Client: The target is a bacterial protein containing an intracellular proteinase inhibitor BsuPI domain: MNISWKVSNRMLLTLGLSLLLAAGFGCWKEPGVHVSPAPAGVTPIQKGSNVNLQIAMNVDISGGHVIVHVTWKNTSETDTYLFEPWQVFRSNLMEGSLLGISQAEQKVDFLGPMVKRRASEEKDLIRLAPGQSLQAQQDITTQYQFATGMHVYSVIYSAFVQVSTPEKHITVHSLPVTFMLAR

The starting design is a 72-residue minibinder: MTTYEVEPRVERKPGGYLAVHLEIIQIDPSGRRKRVQPFIYEIDDSDYPFIDERIAEFRVEAVGYYAAKAAQ

Predicted starting complex, target first:
């Protein structure tokens, strides 16, 4: 009993970190993300099987460019996912927290500006209804400090996205994708 | 002691908001100058009457970020 409870507590702590991020996000006094106490039904998304947003990623190396392609697919029958424009590469300024890139388990630095974004208005959010897919791409060649020479990199997409009805936020991840880049 | 010069620029964006760009020059104790990653703050158009106060607040935050990073 105690051992299984400790395992449950460790998973709860992991979900608690995600919940803390959601609470911190919800505490901001910005339009579009400032929600009244109405989302009292917000619950942490359980690890694994209950996330109905599939994220497929591939990296295309062509002509000295590194281009990340992402497909988001809403496999839910009832939920709509809501994206900030920068979360789906629809911003002129890339969000440095979206792609985690590593080489030999060391972080590859993001080189773009440090952007402190305002909350989007509801009309600017990008909606992904049940069964829908969205595709986008981003040239990251100059956005990250890729080393000279031939190296293998790993990239993960991560985002804190809104789920409608009831309004809540969850963290979503791609599987890691590797690519080789020679510079 | 490392010091910082900040050059603010305000840009009006489509969609009713302002982008406040902070270009940041880090100056080491020897006086050598290095441009570091800029900060960009997105604020609502309604903040424009308070823009000088907002820039002052953003300057403190951005310089504080680099000062903390340099202390590591």
């Amino acid at each position: 009993m105690n051992i299984s409870w400790k395992v449950s507590n460790r998973m709860l702590l992991t979900l608690g970190l995600s919940l803390l991020l959601a609470a911190g996000f919800g505490c901001w006094k910005e339009p579009g993300v400032h929600v009244s106490p109405a989302p009292a039904g917000v619950t942490p998304i359980q690890k694994g099987s209950n996330v109905n947003l599939q994220i497929a990623m591939n990296v295309d190396i062509s002509g000295g460019h590194v281009i990340v392609h992402v497909t988001w697919k809403n496999t839910s029958e009832t939920d709509t996912y809501l994206f900030e424009p920068w979360q789906v590469f629809r911003s002129n300024l890339m969000e440095g927290s979206l792609l985690g890139i590593s080489q030999a388990e060391q972080k590859v630095d993001f080189l773009g500006p440090m952007v402190k974004r305002r909350a989007s208005e509801e009309k600017d959010l990008i909606r992904l209804a049940p069964g829908q897919s969205l595709q986008a791409q981003q040239d990251i060649t100059t956005q990250y400090q890729f080393a000279t020479g031939m190296h293998v990199y790993s990239v993960i997409y991560s985002a804190f996205v809104q789920v409608s009805t009831p309004e809540k936020h969850i963290t979503v991840h791609s599987l890691p994708v590797t690519f080789m880049l020679a510079r | 002691m490392t010091t910082y010069e900040v050059e603010p620029r305000v840009e009006r964006k489509p969609g009713g908001y302002l982008a406040v760009h902070l270009e940041i020059i880090q100056i080491d104790p020897s006086g050598r100058r290095k441009r570091v990653q800029p900060f960009i703050y997105e604020i609502d158009d309604s903040d424009y009457p308070f823009i000088d106060e907002r820039i002052a607040e953003f300057r403190v935050e951005a310089v504080g970020y680099y000062a903390a990073k340099a202390a590591q």

How does it sit?

Consultant: Every structure and binding verdict here comes from computation rather than experiment. The binder's fourth strand runs alongside the target, with Pro38, Ile40 and Glu42 making backbone hydrogen bonds to target Met114 and Lys116. Binder Phe39 and Tyr41 rest against that lysine, which also forms a salt bridge with Glu61 on the binder's helix.

Client: In the first round, Glu42 to Pro with Asp44 to Leu would impair recognition. True?

Consultant: True, predicted recognition is severely impaired. Both sit on the fourth strand near target Arg118, and the variant has no reliable placement. Proline lacks a backbone NH, so it may disrupt pairing with target Lys116, though either mutation could contribute.

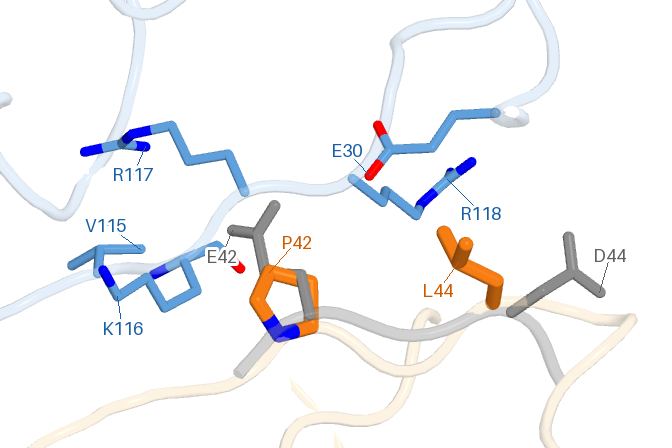
Glu42 to Pro and Asp44 to Leu overlaid on the earlier pose, with old side chains gray, new ones orange and target residues, including Lys116 and Arg118, blue. These views use one predicted model apiece and draw its polar contacts as dashes; only those that persist from model to model count as bonds in the text.

Client: Is binding worse or better with Gln37 to Phe and Tyr41 to Asp?

Consultant: Far worse, as modelled, with no convincing complex. Phenylalanine cannot replace the loop glutamine's hydrogen bonds to the backbone of target Phe110 and Gly112, and aspartate probably offers target Lys116 less packing surface than tyrosine.

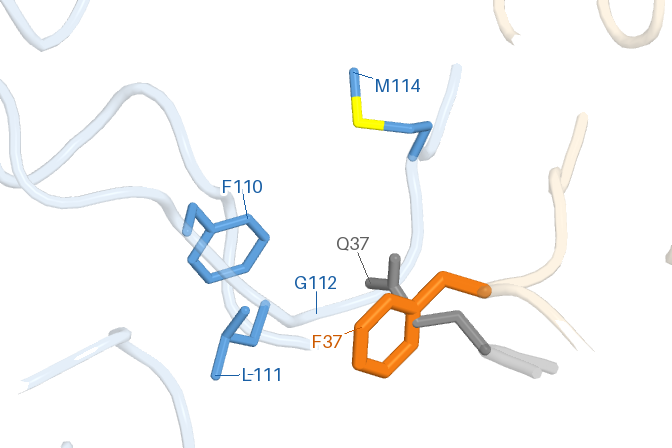
Gln37 to Phe near target Phe110 and Gly112.

Client: Are Pro38 to Leu and Asp44 to Gly tolerated without loss of affinity?

Consultant: No, predicted affinity falls sharply, and the binding position becomes uncertain. Binder Pro38 normally lies against target Pro113. Removing a rigid proline and adding a flexible glycine may loosen both ends of the pairing strand.

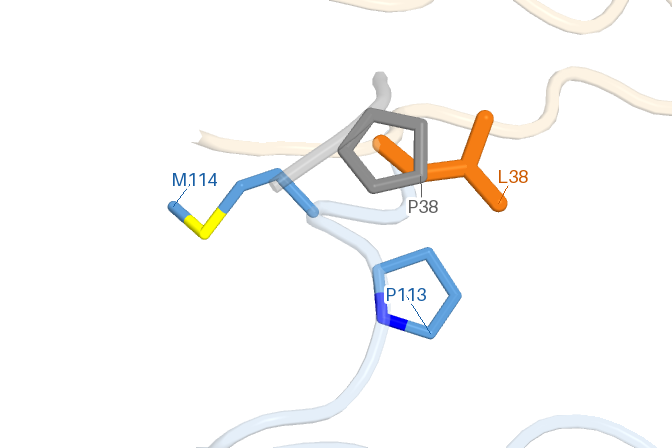
Pro38 to Leu overlaid on the earlier pose, beside target Pro113 and Met114.

Client: Does Glu61 to Asp with Tyr66 to His make a poorer binder than the start?

Consultant: No, a better predicted binder, and both helix mutations carry forward. The shorter Asp61 only grazes target Lys116, and binder position 66 has no lasting contact either way. The binder shifts, its Gln37 trading a hydrogen bond to target Phe110 for packing against Pro113. These contacts don't clearly explain the gain.

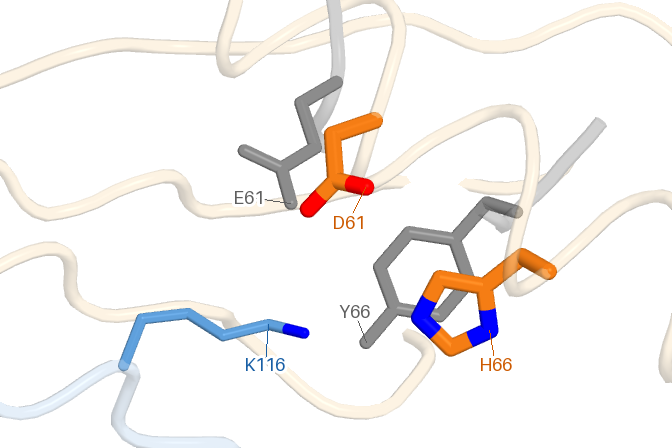
Glu61 to Asp and Tyr66 to His, with target Lys116.

Client: Lys13 to Met with Ala19 to Asn would impair recognition. True?

Consultant: Not true; predicted recognition improves, making this the best design so far. The binder's first strand loses a faint touch on target Asn92, while Asn19, on its second, now brushes target Leu93. The binder sits differently, and such light contacts leave the cause unclear.

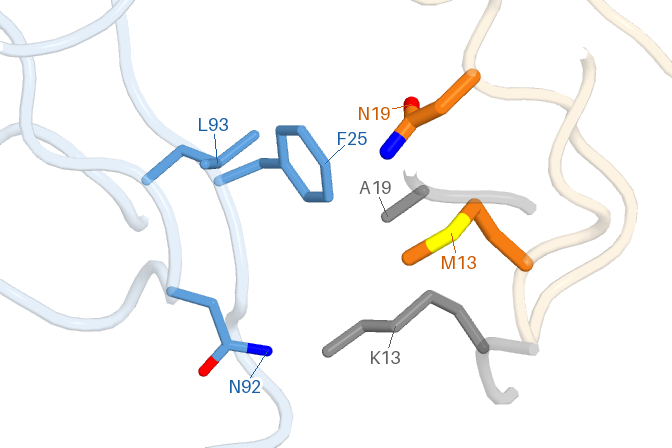
Lys13 to Met and Ala19 to Asn near target Asn92 and Leu93.

Client: Is binding worse or better with Met13 to Val and Asp61 to Leu?

Consultant: Much worse in the prediction, with a different pose. Binder position 13 has no stable contact either way, while Leu61 loses aspartate's slight touch on target Lys116. Removing negative charge near that lysine may hurt.

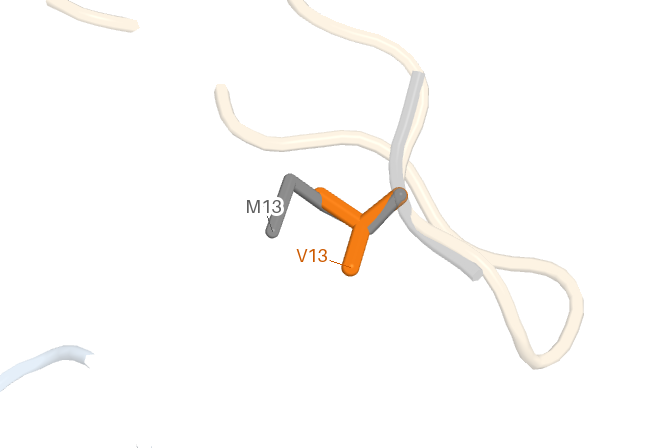
Met13 to Val, with the old binder overlaid on the new pose and no target residue close enough to draw.

Client: Are Pro38 to Lys and Phe58 to His tolerated?

Consultant: No, computed affinity drops steeply. The pose changes, yet binder Lys38 keeps proline's contacts with target Pro113 and Met114, and neither residue at helix position 58 steadily meets the target. The cost may lie in the binder's own shape.

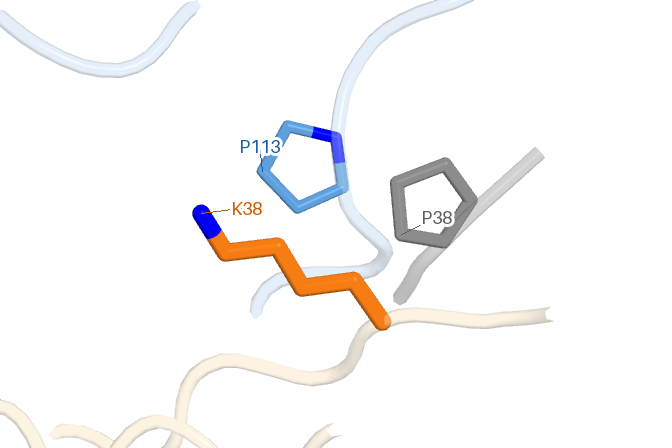
Pro38 to Lys beside target Pro113.

Client: Is the variant with Gln37 to Arg and Glu57 to Ile poorer than the best design so far?

Consultant: Yes, it is predicted to bind less well. Binder Arg37 keeps glutamine's contacts, adding packing against target Phe110 and Met114 and a hydrogen bond to Pro113's backbone. Position 57, on the binder's helix, remains without a regular partner. The pose differs, and the richer contacts don't explain the decline.

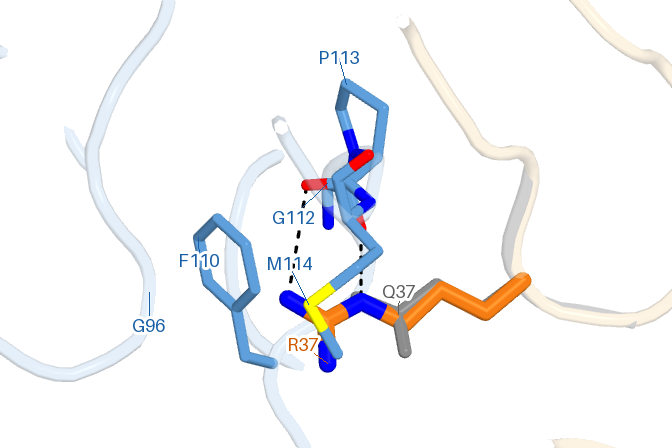
Gln37 to Arg near target Phe110, Pro113 and Met114, with the old binder overlaid on the new pose.

Client: Ile40 to Val with Tyr48 to Glu would impair recognition. True?

Consultant: Not true; modelled recognition improves, and both mutations are kept. Binder Val40 retains the backbone pairing and still nestles against target Leu93 and Pro113, while the binder's loop position 48 stays unengaged. The smaller valine may suit the shifted pose, but neither mutation alone can take credit.

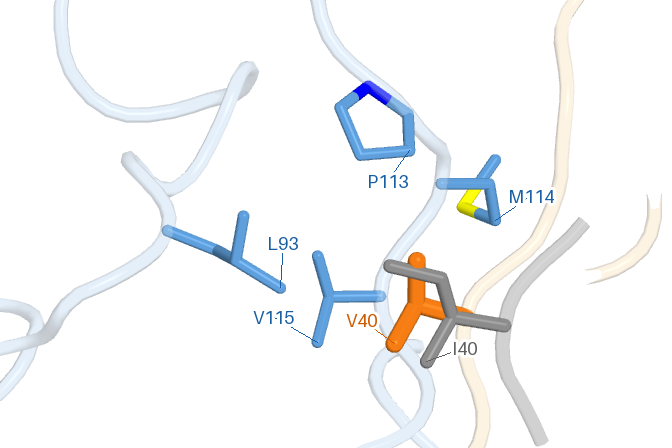
Ile40 to Val beside target Leu93 and Pro113.

Client: Is binding worse or better with Val40 to Ala and Glu57 to Asp?

Consultant: Worse, by prediction. Binder Ala40 keeps its backbone bonds but no longer reaches target Leu93, and binder Gln37 stops packing against target Pro113 and Met114. Binder position 57 still makes no lasting contact. Alanine is probably too small for this hydrophobic patch.

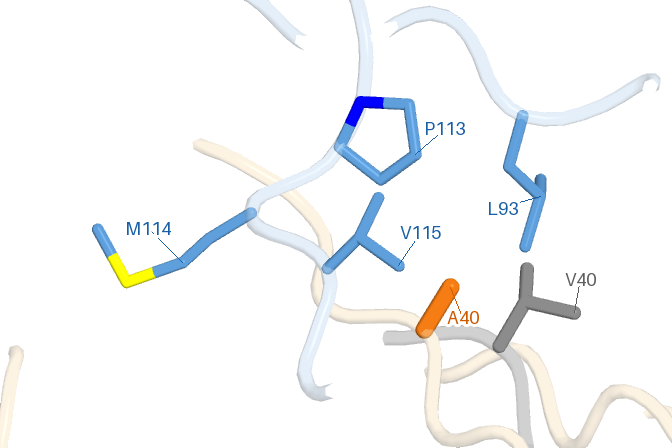
Val40 to Ala, with target Leu93 and Pro113.

Client: Are Phe58 to Trp and Tyr65 to Phe tolerated without loss of affinity?

Consultant: Yes, expected affinity is about unchanged, though neither is carried forward. In the best design so far, the binder's helix now sets Phe58 against target Trp5, Tyr65 against target Met114, and Asp61 in a salt bridge with target Lys116. Of these, only the Met114 contact survives, suggesting the others are dispensable here.

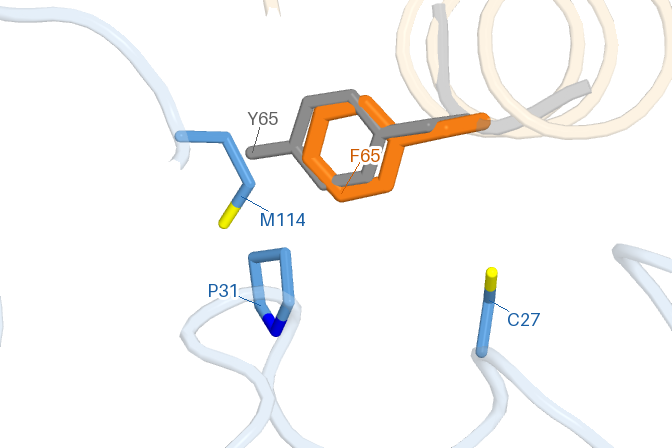
Tyr65 to Phe near target Met114, with the old binder overlaid on the new pose.

Client: Does Phe39 to Val with Glu42 to Trp make a poorer binder?

Consultant: Yes, far poorer as computed. Binder Val39 keeps phenylalanine's partners. Binder Trp42 reaches target Pro85, Trp86 and Ser91 but gives up glutamate's packing against Val115 and Arg118, and binder Tyr17 also leaves Arg118. A bulky, neutral ring may suit this positively charged stretch less than an acid does.

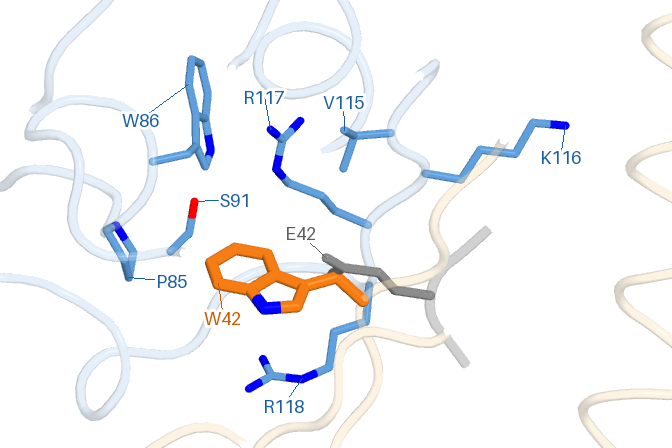
Glu42 to Trp among target Pro85, Trp86, Ser91 and Arg118.

Client: Pro38 to Ser with Glu42 to Phe would impair recognition. True?

Consultant: True, the predicted loss is large, and no dependable pose emerges. The original residues pair with the backbone of target Met114 and Lys116. Losing proline's stiffness along with the acid near target Arg117 and Arg118 may undermine that pairing.

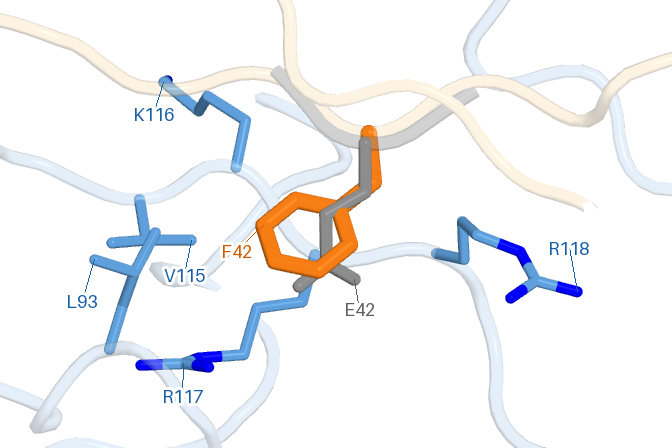
Glu42 to Phe overlaid on the earlier pose, near target Arg117 and Arg118.

Client: Is binding worse or better with Asp44 to Ile and Phe58 to Lys?

Consultant: Predicted binding is far worse. The binder repositions, and Ile44 cannot keep the salt bridge that aspartate now makes with target Arg118. Binder Lys58 loses the ring's contact with target Trp5 and skims target Lys116, where like charges may repel.

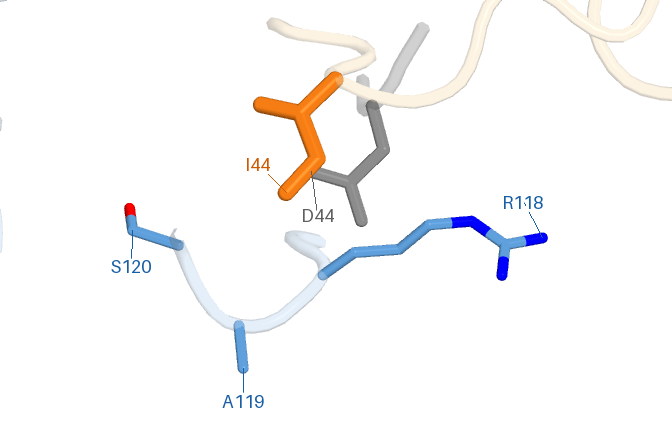
Asp44 to Ile near target Arg118, with the old binder overlaid on the new pose.

Client: Are Asp47 to Glu and Glu57 to Leu tolerated in this round?

Consultant: Yes, with modelled affinity about the same, and neither is kept. The binder's loop position 47 loses a glancing contact with target Lys6, and position 57 remains unengaged, so little seems at stake.

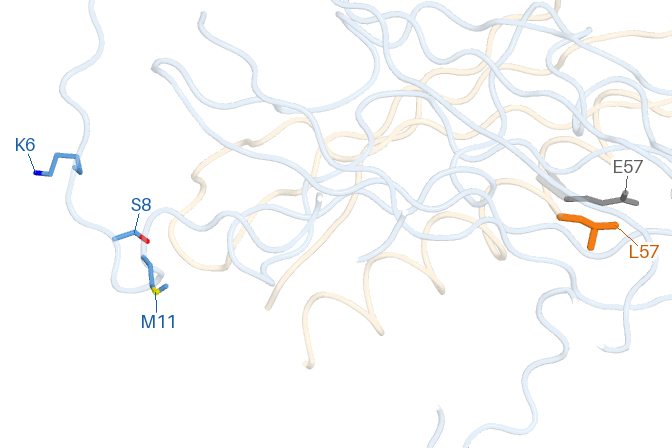
Glu57 to Leu, with target Lys6, Ser8 and Met11.

Client: Which design is best overall?

Consultant: This one, predicted to bind far better than the start: MTTYEVEPRVERMPGGYLNVHLEIIQIDPSGRRKRVQPFVYEIDDSDEPFIDERIAEFRVDAVGYHAAKAAQ

Its interface is confidently modelled, and it carries Lys13 to Met, Ala19 to Asn, Ile40 to Val, Tyr48 to Glu, Glu61 to Asp and Tyr66 to His.

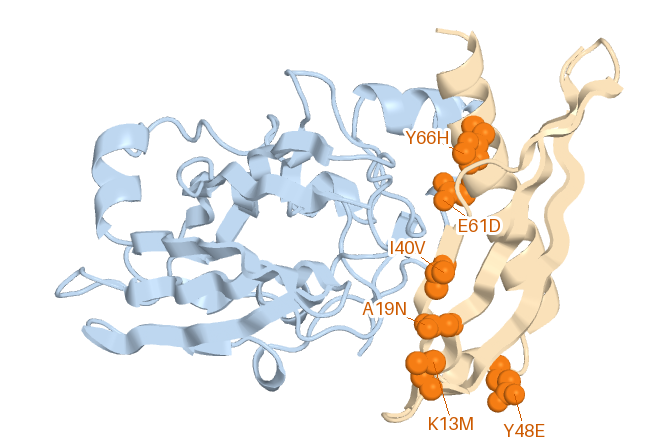
The final complex, with the target pale blue, the binder pale orange and side chains that differ from the start as orange spheres.

Client: What does this target want from a binder?

Consultant: The predictions favor a strand paired with the backbone of target Met114 and Lys116. On the binder, they favor hydrogen-bonding Gln37, rigid Pro38, aromatics at 39 and 41, and valine at 40 to reach target Leu93. Binder acids at 42, 44 and 61 complement the target's basic Lys116 to Arg118 stretch, with large aromatics at binder positions 17, 58 and 65 in support.

Because the mutations come in pairs, individual preferences are inferences. The predictions argue against replacing the binder's Gln37, Pro38 or those acids, shrinking position 40 to alanine, or putting histidine or lysine at 58.